# Mutating a nanobody against a bacterial DUF5678 protein

Target, a bacterial DUF5678 domain-containing protein: MSKKELFEKNLVLTTEFSRYVLEHPEVAEQIPKDAVVVILPEYDQEIAGENLKVAEARREKNQPMILVRVKRLAPPRKSRLIRPIVEMVPA

Starting nanobody: EVQLVESGGGLVQPGGSLRLSCAASGSISSIFFKAWYRQAPGKGRELVAGITGDGEINYADSVKGRFTISRDNAKNTLYLQMNSLRPEDTAVYYCAFLLLVDGDFVIVFYWGQGTLVTVSS

The site combined a helical face of the target, from F7 to L22, with a nearby strand, D34 to V37. The nanobody's CDR1 lay against the helix, while CDR3 touched the helix, paired with the strand and reached target R58. Framework residues met the target between P25 and K33.

All structures and binding effects here were predicted from computer models, not measured. Mutations always refer to the nanobody, and numbering runs sequentially along each chain rather than following an antibody scheme.

## Round 1: F105Y and F109L

For the F105Y/F109L variant, predicted affinity fell far below that of the starting design. In CDR3, F105 had packed against target F7, N10, L11 and T14, and F109 against target I31. The mutant could not be placed reliably, so its contacts are unknown. An added hydroxyl at 105 or a lost ring at 109 could each have spoiled the fit.

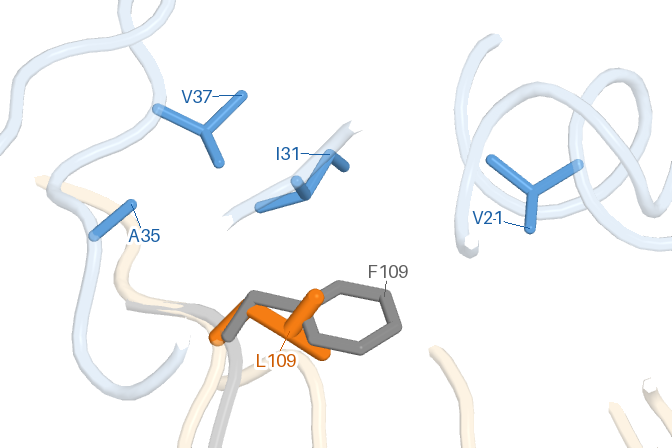
F109L near target V21, I31, A35 and V37, with the old side chain gray, the new one orange and target residues blue. These views use one predicted model apiece and draw its polar contacts as dashes; the description keeps to bonds found in a majority of the models.

## Round 2: V106T and Y110W

With V106T and Y110W, the binder was predicted to bind more weakly than the starting design. Both CDR3 positions kept their partners, target R58 and D34 respectively. Framework contacts shifted, however, and W111 lost its hydrogen bond to the backbone of target I31. These local contacts did not reveal which mutation was responsible.

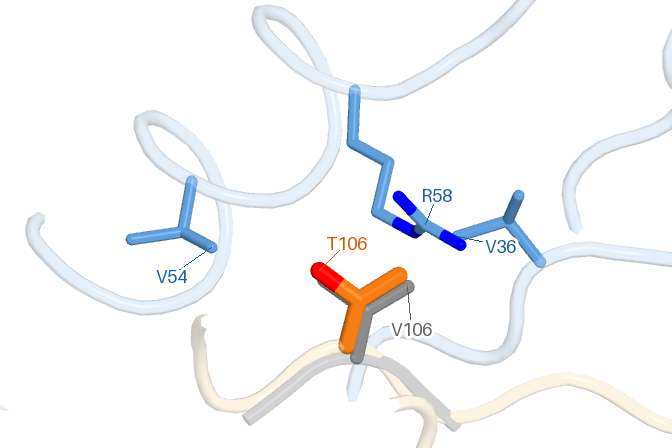
V106T beside target V36, V54 and R58.

## Round 3: N58Y and F109R

The N58Y/F109R variant showed greatly reduced predicted binding. N58 in CDR2 had only grazed target L22 and E23, whereas F109 had rested on target I31. No dependable complex emerged. Putting a charge in that hydrophobic spot was a plausible cause, though the tyrosine may have contributed.

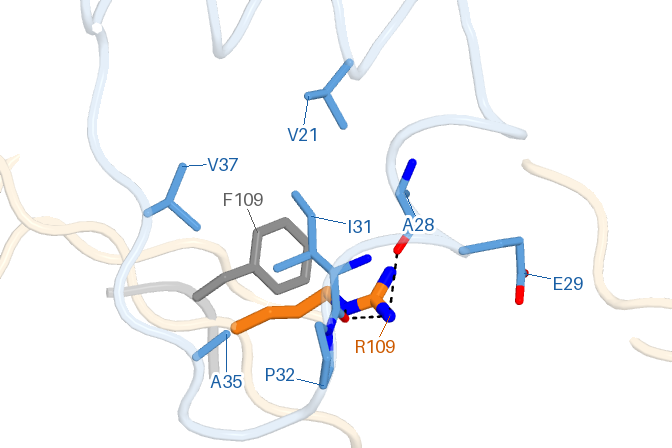
F109R among target V21, I31, A35 and V37.

## Round 4: F32Q and F33I

For F32Q with F33I, modelled affinity dropped sharply. These CDR1 rings had covered the target helix, F32 on L11 and T14, and F33 on S18, V21 and L22. The mutant's position was uncertain, but a polar glutamine and a smaller isoleucine would probably cover that surface less well.

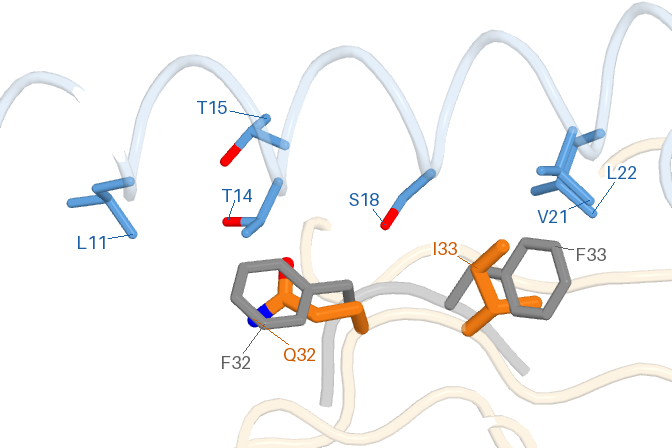
F32Q and F33I along target L11, T14, S18, V21 and L22.

## Round 5: F32H and I107Y

Carrying F32H and I107Y, the binder was expected to bind far more weakly than the starting design. H32 kept a backbone hydrogen bond to target S18 but lost the packing on L11 and T14. In CDR3, Y107 still touched target T14 and paired with the backbone of V37, but no longer packed on V37. Preserved hydrogen bonds apparently could not make up for lost hydrophobic contact.

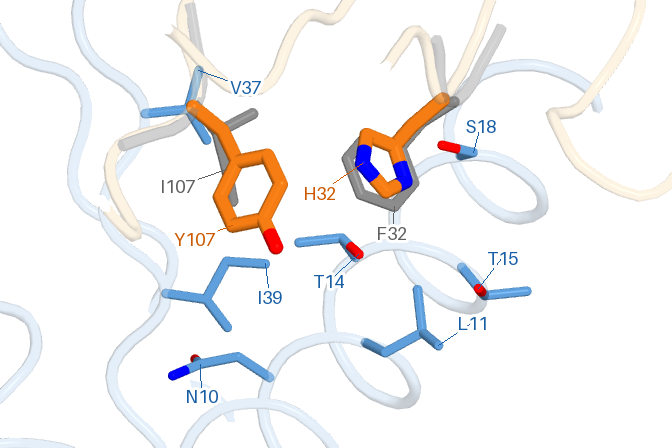
F32H and I107Y near target L11, T14, S18 and V37.

## Round 6: F33N and F105N

The F33N/F105N variant showed much poorer computed binding, with no trustworthy placement on the target. One ring had lain on target S18, V21 and L22, the other on F7, N10, L11 and T14. Small, polar asparagines likely left both patches poorly covered.

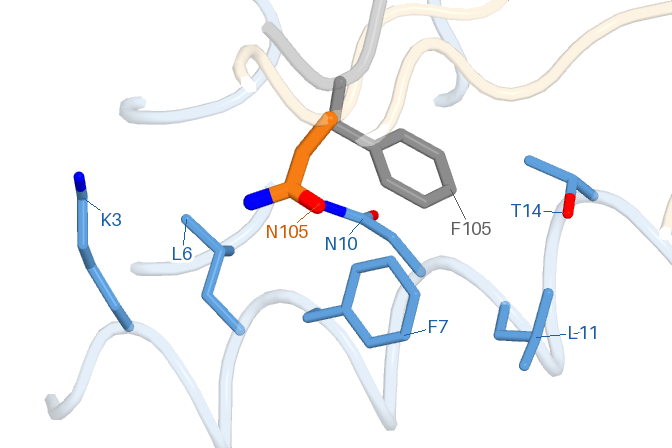
F105N facing target F7, N10, L11 and T14.

## Round 7: F32V and F109A

For the F32V/F109A variant, predicted affinity fell steeply. V32 touched target S18 instead of L11 and T14. A109 retained the backbone hydrogen bonds to target D34 and A35 but lost I31. Both replacements were nonpolar, suggesting that size mattered at one or both positions.

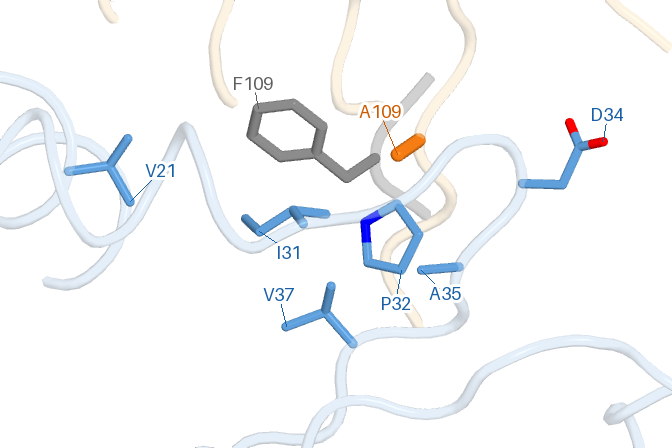
F109A near target I31, D34, A35 and V37.

## Round 8: S29F

With S29F, the binder was predicted to bind about as strongly as the starting design. This CDR1 serine had made no stable contact, and the ring only brushed target F7, probably burying too little surface to matter. Elsewhere, nanobody D102 traded a backbone hydrogen bond with target R58 for a salt bridge. The mutation was not kept.

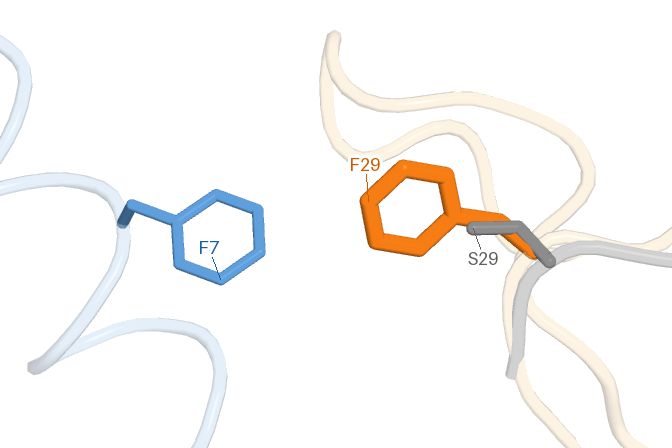
S29F and target F7.

## Round 9: D104Y

The D104Y variant showed reduced predicted binding. D104 in CDR3 had packed on target V54, whereas the tyrosine lay against R58. Nanobody D102 lost its backbone hydrogen bond to that arginine, and W111 lost contact with target A28. The rearrangement may have cost more than the ring gained.

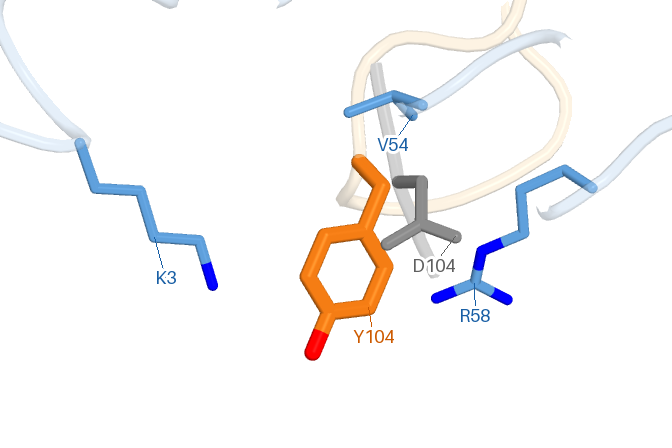
D104Y with target K3, V54 and R58.

## Round 10: G103E

For G103E, predicted affinity rose, making this the best design so far. The CDR3 glycine had skimmed target R58, and the glutamate only grazed F7. Its neighbor D102 now packed on target R58 and formed a salt bridge in place of a backbone hydrogen bond. The effect may have been indirect, through loop shape or charge, but that bridge had also appeared in round 8 without a gain.

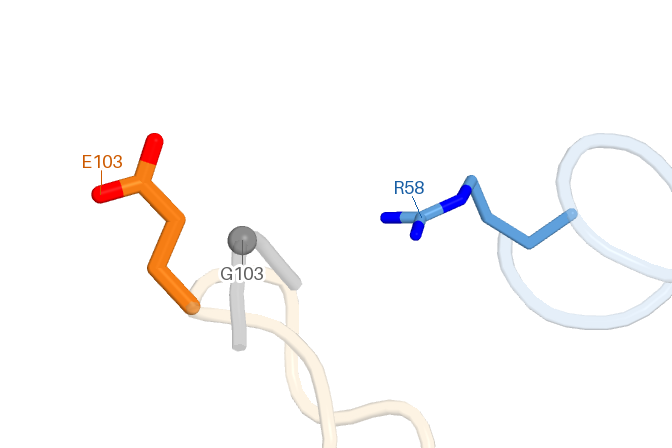
G103E and target R58.

## Round 11: I107S and Y110K

Adding I107S and Y110K gave a binder expected to bind far more weakly than the best design so far. I107 had packed on target T14, V37 and I39. Serine lost all that packing, while keeping the strand pairing and adding a hydrogen bond to the V37 backbone. K110 gained a salt bridge with target D34. The new polar contacts seemingly could not repay the lost packing.

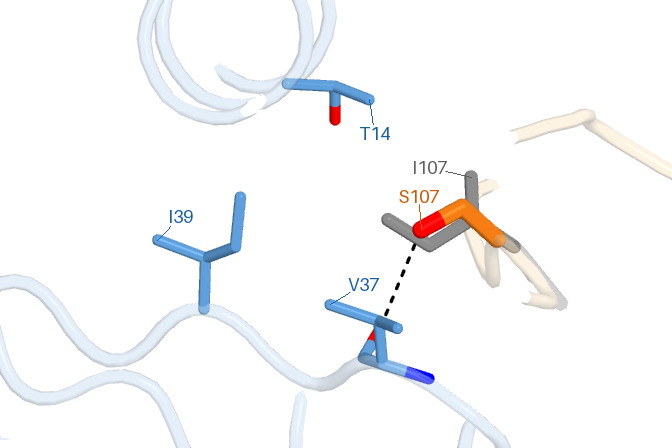
I107S beside target T14, V37 and I39.

## Round 12: G50V and F105V

The G50V/F105V variant showed a large loss of predicted binding and no credible bound arrangement. G50 in CDR2 had lightly touched target L22, where valine may have been crowded. At 105, valine was probably too short to span target F7, N10, L11 and T14. Either change could have been responsible.

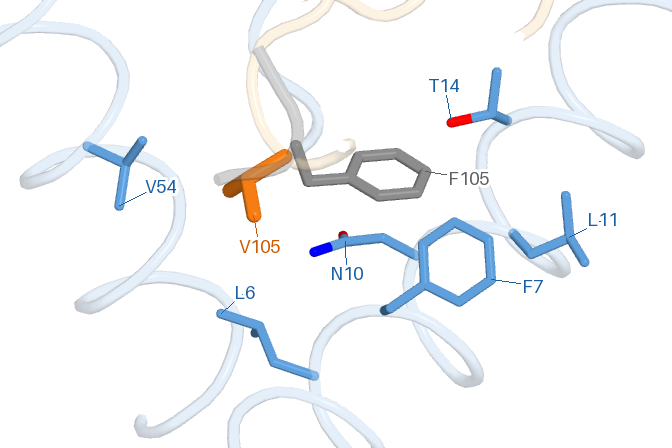
F105V near target F7, N10, L11 and T14.

## Round 13: S29F and N58K

For S29F with N58K, modelled affinity rose above that of the best design so far, and both were carried forward alongside G103E. F29 made no lasting contact. Nanobody N58, by now hydrogen-bonded to the backbone of target L22, gave way to a lysine that packed on that residue, its charge perhaps suiting nearby E23. Since S29F alone had changed little, N58K was the likelier contributor, although it was never tried alone.

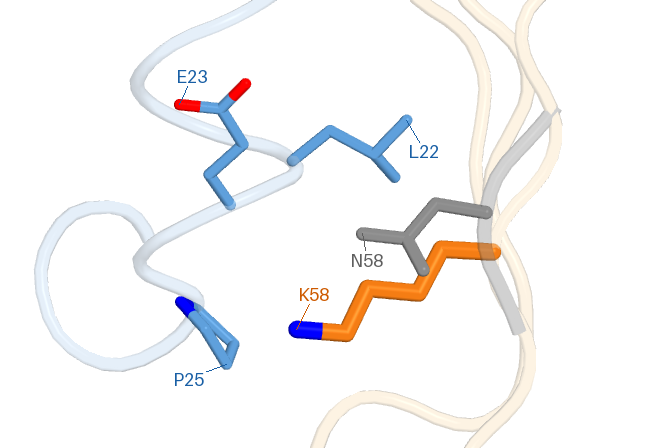
N58K beside target L22, E23 and P25.

## Round 14: F33Y and D104Y

With F33Y and D104Y, the binder was predicted to bind more strongly than the best design so far, and both were kept. Y33 held target V21 and L22 but let go of S18. D104, by then salt-bridged to target R58, became a ring packed against it. Nanobody Y37 also gained contact with target P25, and K58 hydrogen-bonded to the backbone of target E23. D104Y had been unfavorable in round 9, so either F33Y outweighed it or the changed surroundings suited it better.

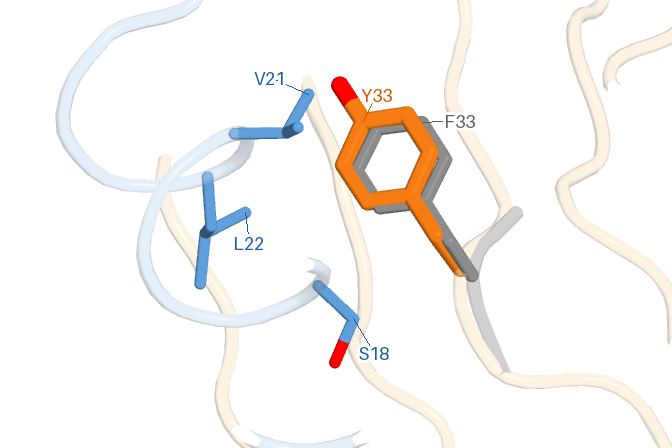
F33Y against target S18, V21 and L22.

## Round 15: I107L

The I107L variant showed essentially unchanged predicted binding and was not adopted. Like isoleucine, leucine packed on target T14 and V37 and maintained the backbone pairing with V37. A similarly sized aliphatic side chain appeared to serve equally well.

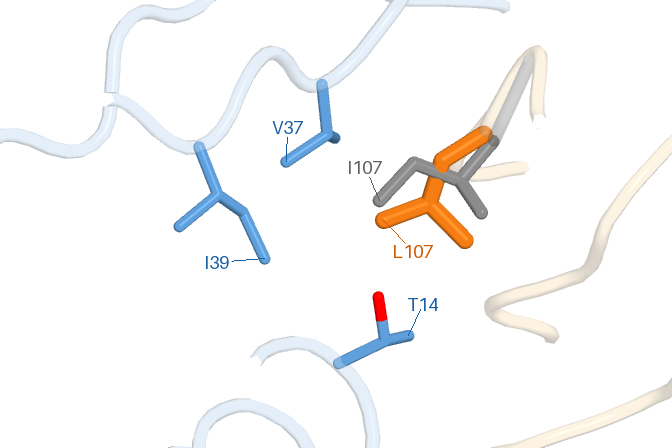
I107L near target T14, V37 and I39.

## Round 16: Y33K and D102N

For the Y33K/D102N variant, predicted affinity fell far below that of the best design so far. K33 still reached target V21 and L22, and also S18, but brought a charge to a largely nonpolar patch. N102 lost both the packing and the salt bridge with target R58. Either could explain the drop.

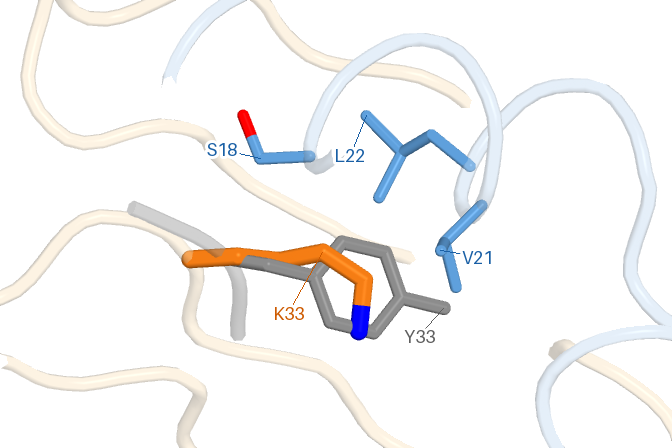
Y33K against target S18, V21 and L22.

## What this target wants

The best design came from round 14 and carried S29F, F33Y, N58K, G103E and D104Y. Its complex was modelled with confidence, and its predicted binding was far better than the start's.

Final nanobody: EVQLVESGGGLVQPGGSLRLSCAASGSIFSIFYKAWYRQAPGKGRELVAGITGDGEIKYADSVKGRFTISRDNAKNTLYLQMNSLRPEDTAVYYCAFLLLVDEYFVIVFYWGQGTLVTVSS

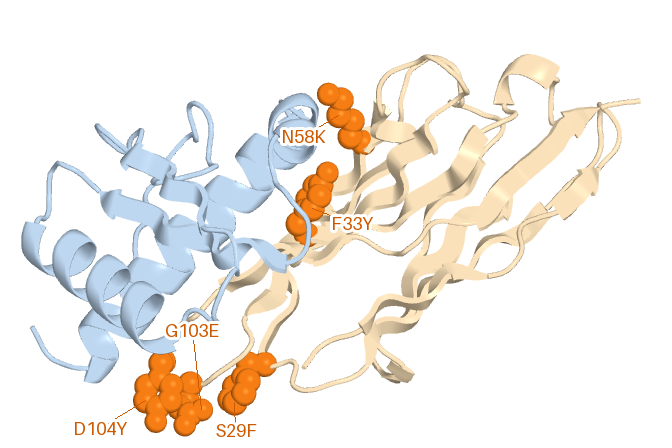
The final complex, with the target pale blue, the nanobody pale orange and side chains that differ from the start as orange spheres.

The predictions favored large hydrophobic side chains along the target helix: nanobody F32 on L11 and T14, phenylalanine or tyrosine at 33 on V21 and L22, and F105 across F7 to T14. At the target strand, they favored backbone pairing backed by packing, with isoleucine or leucine at nanobody position 107 on V37, and F109 on I31.

Charge was best placed around this core. The favored design had nanobody D102 paired with target R58, D54 with target R19, K58 beside target L22 and E23, and a glutamate at 103. Y104 on target R58 appeared in a gain only in combination.

The predictions argued against shrinking the core side chains or making them strongly polar or charged, even when hydrogen bonds survived. Most of that evidence came from paired mutations, so it is firmer for the core as a whole than for any single position.